# Tuning a minibinder against a bacterial rhodanese-like protein

The starting design is a helical minibinder of 63 residues that lays its first helix across the target, a bacterial rhodanese-like domain-containing protein.

Target sequence: MAETISRQELQEAISAGDVIVVETLRAEHFQQGHLPGAIHIQYEAIADRAGELLPDKDAQIVTYCSNTACRNCEIAANQLAAMGYTNVRKYAEGKQDWEEAGLPLEVPAAVKEATR

Starting design: SKAEMYKMLRRMQYYLDSYDDQIVALIKEAKKSGSKKLRRYQRIYRIIQILKAIVRFLLRLLQ

Modelled complex:
């Protein structure tokens, strides 16, 4: 099972610029709001995209998704570990926990104009 | 209260996002393998989309 990181520790790592945060949901969920500075790699795409997007296998990487019901971040973290990434954890409580704590999510301005 | 209702609807929205991602993956796999479960998964997907639309509508009413 992938090792976890707490919300508080993740906040500190983001502030320090010492972590790559990966949202593992589909693009439309990422576009609705993501953690500060997060990149998007769907869990199914980890095998194909990680070499390009995560070239440093020793970098601190944190995967996350919606909430504790979501297994995407666990699957992604396990796949990265199997590929030789040495410093991967999951933020299991996900976007729900982040929002409930009053922390901001980033939303691309173009998506806000959608009337859906 | 209105604030509590908003919070509950946002939680529902996050759960629906999780299930939406899972069911899309199941549909993709069922198509590849020719699984007879494909129709069941597609029905679940449609139900999830309806629930997502209802939650979005209710959230707009609370603004």

At one end of the interface, binder Arg10 and Arg11 form salt bridges with target Glu99 and Glu100. In the middle, binder Tyr14 rests against target Lys95, Gln96 and Glu99, while Tyr15 and Ser18 meet the target loop spanning Ser66 to Cys70. Farther along, binder Asp20 and Asp21 face target Arg26 and His29.

All structures here are computed, and each outcome is judged from a modelled interface rather than measured. Each variant is built on and compared with the current lead, the best design so far.

## 1. Ser18Asp

What happens when Ser18Asp places a negative charge midway along the binder's first helix?

Prediction: The variant underperforms in silico. Binder Ser18 hydrogen-bonds to target Asn67 and sits against Ala69 and Cys70, whereas aspartate leaves the binder without a reliable placement. A larger, charged group may fit poorly against this loop. The starting design stays.

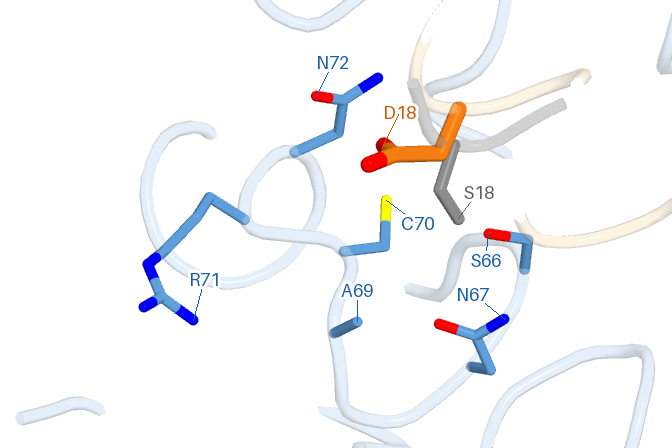
Ser18Asp near target Asn67, Ala69 and Cys70, with the old side chain gray, the new one orange and target residues blue. In every panel, a dashed line is a polar contact in that particular model; the text follows the consensus of the predictions, so the two can differ.

## 2. Tyr14Phe + Ala25Ser

How does the binder fare with Tyr14Phe + Ala25Ser, which removes one hydroxyl and adds another?

Prediction: Modelled affinity rises. Binder Phe14 loses tyrosine's hydrogen bond to target Glu99, keeps the packing against Lys95, Gln96 and Glu99, and makes a backbone hydrogen bond to Ser66. Where binder Ala25 only grazes target Tyr43, serine hydrogen-bonds to Tyr43 and Glu44. Either mutation could be responsible, and both pass into the current lead.

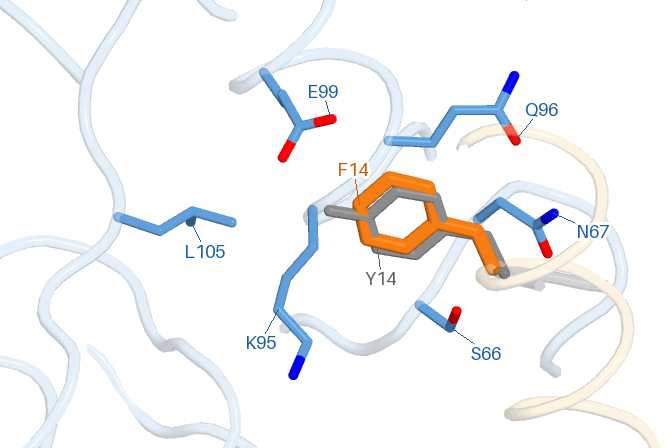
Tyr14Phe beside target Ser66, Lys95, Gln96 and Glu99.

## 3. Ser18Asp

With Phe14 and Ser25 in place, what does Ser18Asp do?

Prediction: The design is far less likely to bind, by the model. The serine that hydrogen-bonds to target Asn67 is gone, and again no convincing complex emerges. Aspartate normally cannot donate a side-chain hydrogen bond, which may be part of the problem.

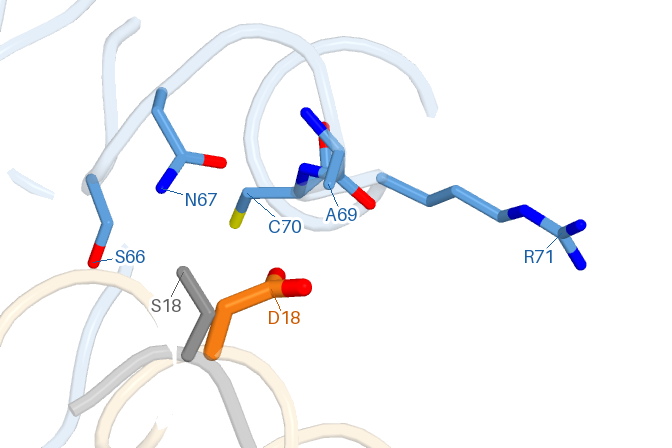
Ser18Asp facing target Ser66, Asn67, Ala69 and Cys70.

## 4. Asp20Ser

What follows when Asp20Ser trades an acid for a small, neutral side chain?

Prediction: Computed affinity falls steeply. Binder Asp20 makes a salt bridge and a backbone hydrogen bond with target Arg26, and also hydrogen-bonds to His29. Serine would remove a like-charge pairing with target Glu28, yet the variant cannot be docked with confidence. The acid's attractions seem to outweigh that repulsion.

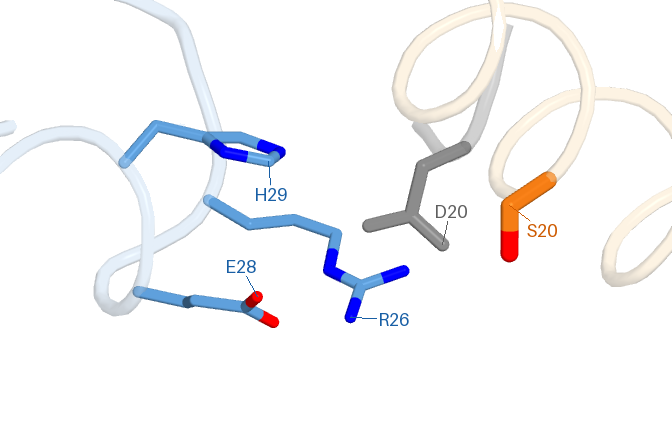
Asp20Ser among target Arg26, Glu28 and His29.

## 5. Phe14Ser

How does the interface respond to Phe14Ser, a hydroxyl in place of a ring?

Prediction: This variant greatly underperforms in silico. Binder Phe14 lies across target Lys95, Gln96 and Glu99, polar residues whose carbon stems offer a packing surface. Serine is probably too small to cover it, and the binder's position becomes uncertain.

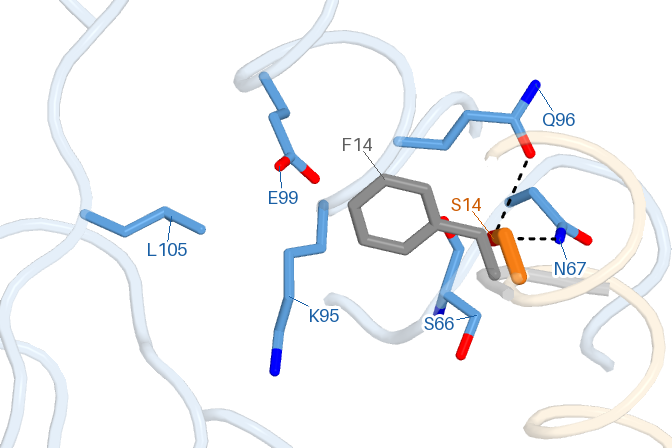
Phe14Ser next to target Lys95, Gln96 and Glu99.

## 6. Lys7Tyr + Arg60Thr

What is the effect of Lys7Tyr + Arg60Thr, which takes a positive charge from each binder helix?

Prediction: Expected affinity falls. In the current lead, binder Lys7 touches target Glu100, and binder Arg60 touches target Arg116. The variant yields no trustworthy arrangement, so the contacts cannot say which mutation is at fault.

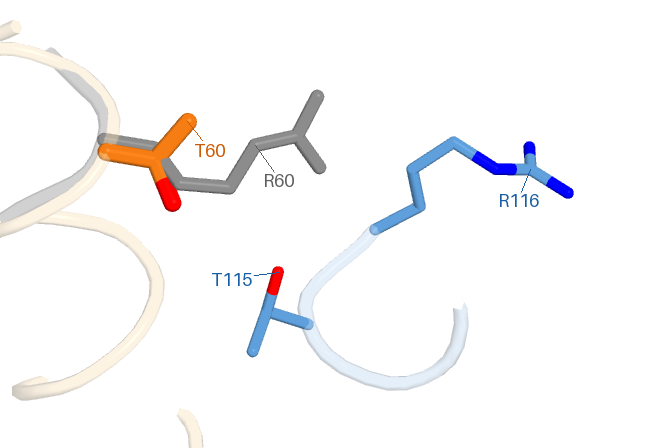
Arg60Thr near target Thr115 and Arg116, with the variant overlaid on the earlier design's pose.

## 7. Phe14Tyr + Asp17Asn

Where does Phe14Tyr + Asp17Asn, restoring tyrosine and turning an acid into an amide, leave the design?

Prediction: It is less likely to bind, by the model. Binder Tyr14 regains its hydrogen bond to target Glu99 but loses the backbone bond to Ser66. Binder Asn17 stays against target His29 and adds a hydrogen bond to Gln32. Elsewhere, binder Lys28 gains a salt bridge to target Glu44, and binder Asp20 loses its backbone bond to target Arg26. These mixed changes do not clearly explain the decline.

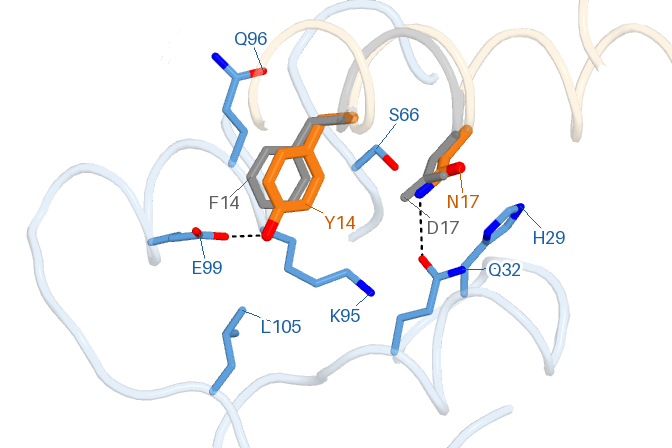
Phe14Tyr + Asp17Asn with target His29, Gln32, Ser66 and Glu99.

## 8. Tyr15Glu

What if Tyr15Glu swaps the neighbouring aromatic residue for an acid?

Prediction: Modelled affinity falls sharply. Binder Tyr15 leans on target Asn67 and Ala69, and with glutamate no dependable binding mode appears. A flexible, charged side chain is probably a poor substitute for a broad ring on this uncharged patch.

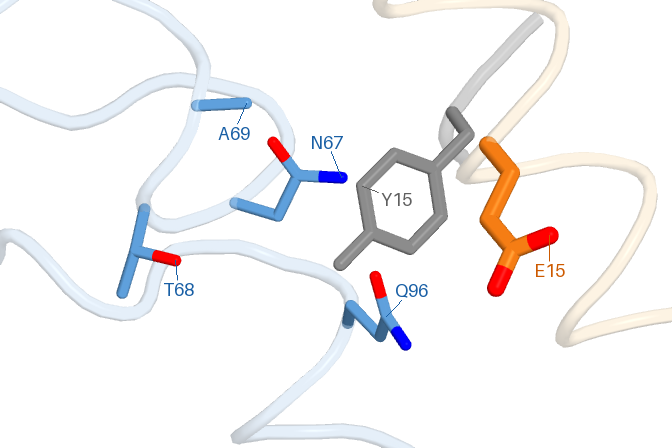
Tyr15Glu by target Asn67, Thr68 and Ala69.

## 9. Phe14Ala

How does Phe14Ala, which makes the position small but keeps it nonpolar, compare?

Prediction: It underperforms in silico by a wide margin, and its placement is unresolved. A methyl group is unlikely to match the ring's reach over target Lys95, Gln96 and Glu99. Since serine and alanine both do poorly, lost bulk is a likelier cause than polarity.

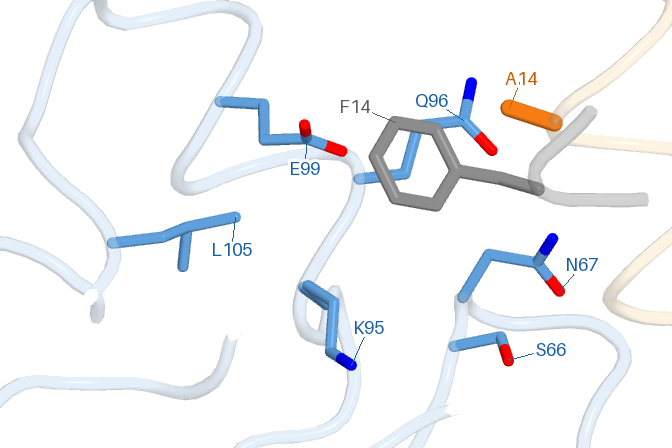
Phe14Ala opposite target Lys95, Gln96 and Glu99.

## 10. Arg10Lys

What comes of Arg10Lys, an exchange of one positive side chain for another?

Prediction: By the model, binding becomes much less likely. Binder Arg10 forms a salt bridge with target Glu99, while the lysine variant finds no well-defined position. Charge alone seems insufficient, and arginine's longer reach or flat guanidinium group may matter.

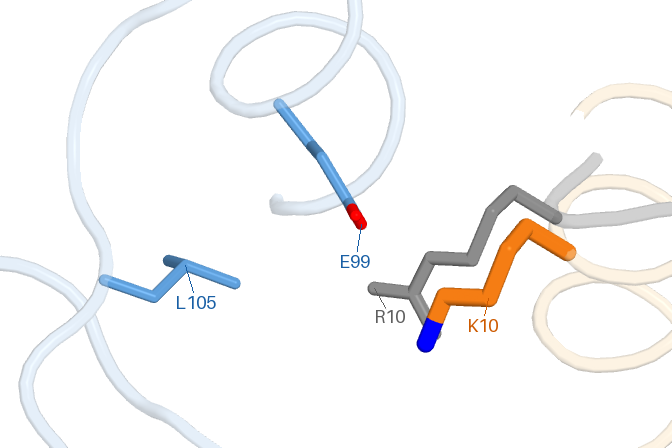
Arg10Lys near target Glu99 and Leu105.

## 11. Arg10Lys + Asp20Tyr

What happens when a new aromatic ring joins that exchange, in Arg10Lys + Asp20Tyr?

Prediction: The pair heavily underperforms the current lead in silico. It replaces the salt-bridge partners of target Glu99 and Arg26 at these positions, and no credible complex results. Arg10Lys is already costly alone, so this says little about tyrosine itself.

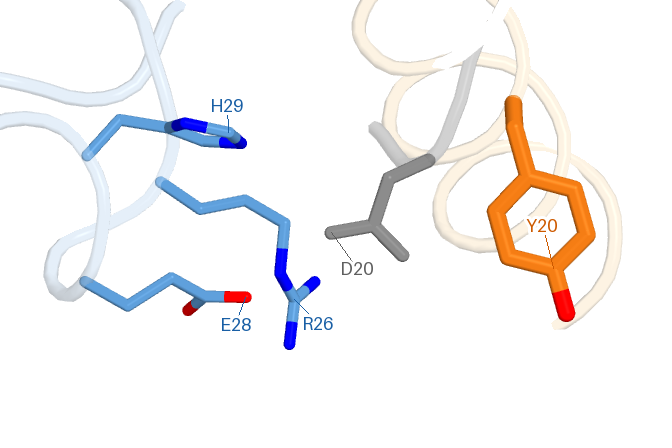
Asp20Tyr beside target Arg26, Glu28 and His29.

## 12. Asp21Gly

How does the design respond when Asp21Gly removes a side chain altogether?

Prediction: Computed affinity falls a long way. Binder Asp21 touches target Leu25, forms a salt bridge with Arg26, and hydrogen-bonds to the Arg26 backbone and Asn72. Glycine offers no carboxylate and also tends to loosen helices. Either could explain why the model cannot settle on a placement.

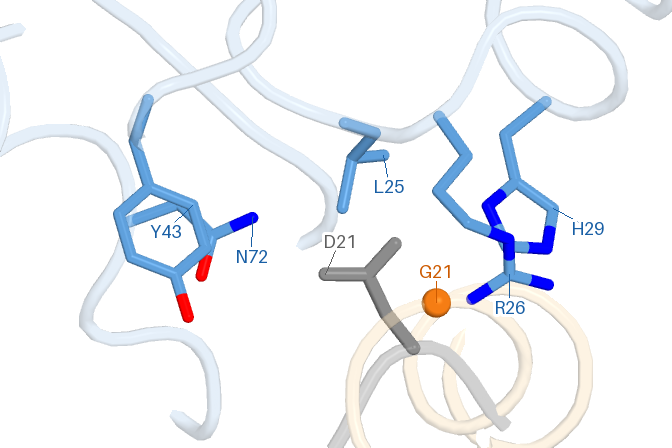
Asp21Gly near target Leu25, Arg26 and Asn72, with the variant superimposed on the earlier design's pose.

## 13. Asp17Met

What does Asp17Met do by putting a longer, nonpolar side chain in place of an acid?

Prediction: The variant outperforms the current lead in silico. Binder Asp17 contacts only target His29, whereas methionine also reaches Leu25 and Ser66. Binder Phe14 and Asp20 lose their backbone hydrogen bonds to the target, and Asp20 loses its salt bridge. Target Arg26 now touches binder Asp21 but also lies near the like-charged binder Lys28. The broader packing appears to outweigh the costs, and Met17 is carried forward.

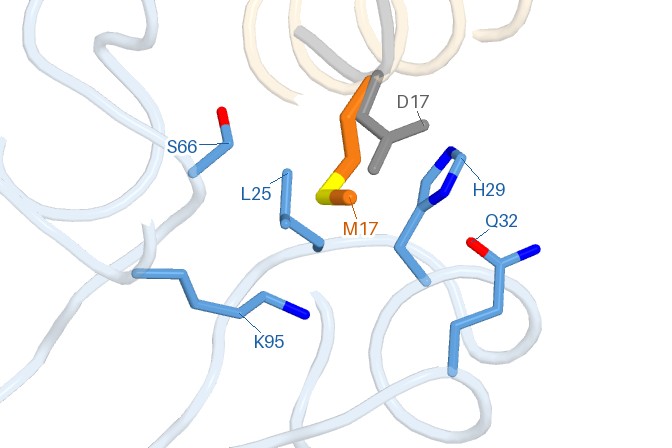
Asp17Met among target Leu25, His29 and Ser66.

## 14. Ser18Asn + Ser25Asp

How do the larger polar side chains of Ser18Asn + Ser25Asp fare?

Prediction: Expected affinity falls substantially. Binder Asn18 keeps the hydrogen bonds that serine now makes to target Ser66 and Asn67, but loses contact with Ala69. Binder Asp25 still bonds to target Tyr43, yet faces Glu44 with a like charge instead of a hydrogen bond. Binder Asp21 also loses its bond to the target Arg26 backbone. Crowding and repulsion are both plausible, but the mutations' effects cannot be separated.

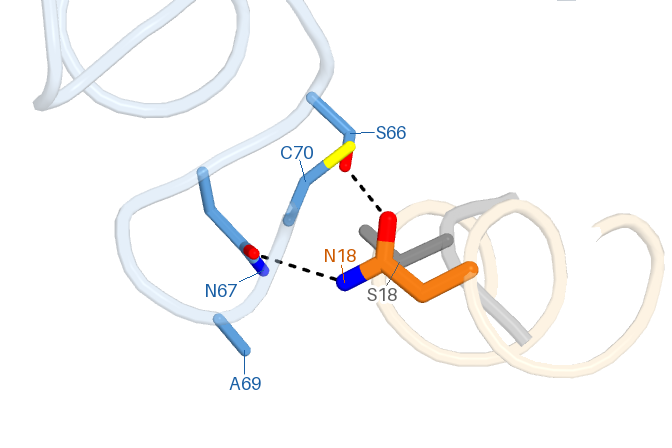
Ser18Asn against target Ser66, Asn67, Ala69 and Cys70.

## 15. Asp21Glu

What changes when Asp21Glu lengthens an acidic side chain by one carbon?

Prediction: Modelled affinity rises sharply. Binder Glu21 retains aspartate's contacts with target Leu25, Arg26 and Asn72, adds packing and a hydrogen bond with His29, and makes a salt bridge to Arg26 that the current lead lacks. Binder Asp20 recovers its own bridge to Arg26, and binder Lys52 hydrogen-bonds to target His29. The extra reach probably positions the carboxylate better, and this variant becomes the current lead.

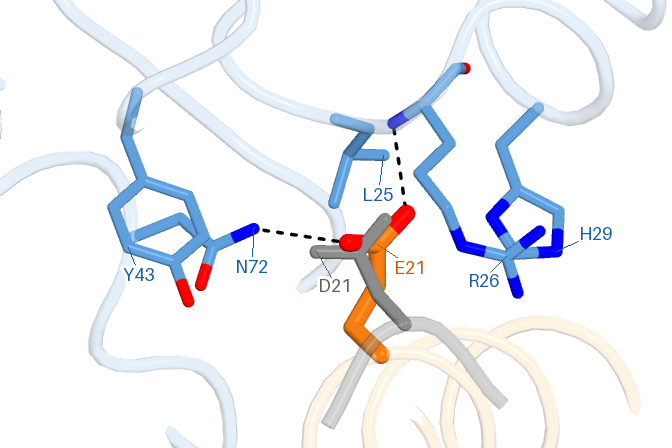
Asp21Glu with target Leu25, Arg26, His29 and Asn72.

## 16. Ser18Asp

In a binder that now carries Met17 and Glu21, what is the effect of Ser18Asp?

Prediction: The variant is much less likely to bind, by the model. Binder Asp18 still touches target Ala69 and Cys70 but lacks serine's hydrogen bonds to Ser66 and Asn67, and binder Tyr15 loses contact with target Ala69. This supports the idea that the loop prefers a small hydrogen-bond donor.

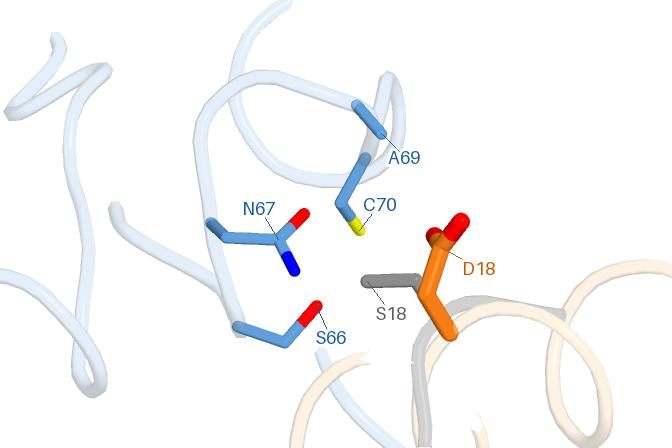
Ser18Asp alongside target Ser66, Asn67, Ala69 and Cys70.

## What this target wants from a binder

The best design overall is variant 15, which carries Tyr14Phe + Asp17Met + Asp21Glu + Ala25Ser and far outperforms the starting design in silico.

Final design: SKAEMYKMLRRMQFYLMSYDEQIVSLIKEAKKSGSKKLRRYQRIYRIIQILKAIVRFLLRLLQ

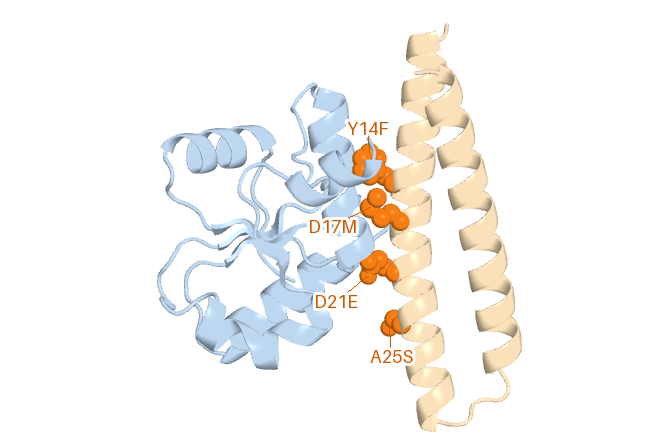
The final complex, with the target pale blue, the binder pale orange and side chains that differ from the start as orange spheres.

The predictions favor a binder helix with oppositely charged ends to its contact face and close packing between them. At one end, they prefer arginine at position 10, paired with target Glu99. In the middle, they favor aromatic rings at 14 and 15, methionine at 17 against target Leu25, His29 and Ser66, and serine at 18 bonded to target Ser66 and Asn67.

At the other end, they favor aspartate at 20 and glutamate at 21, engaging target Arg26 and His29. Serine at 25 appears to suit target Tyr43, although its benefit is never separated from that of Phe14.

The modelled results argue against aspartate at 18, small residues at 14, glutamate at 15, lysine at 10, and removing the acid at either 20 or 21. Matching charge is only a start: the predictions favor side chains whose length and shape also fit their partners.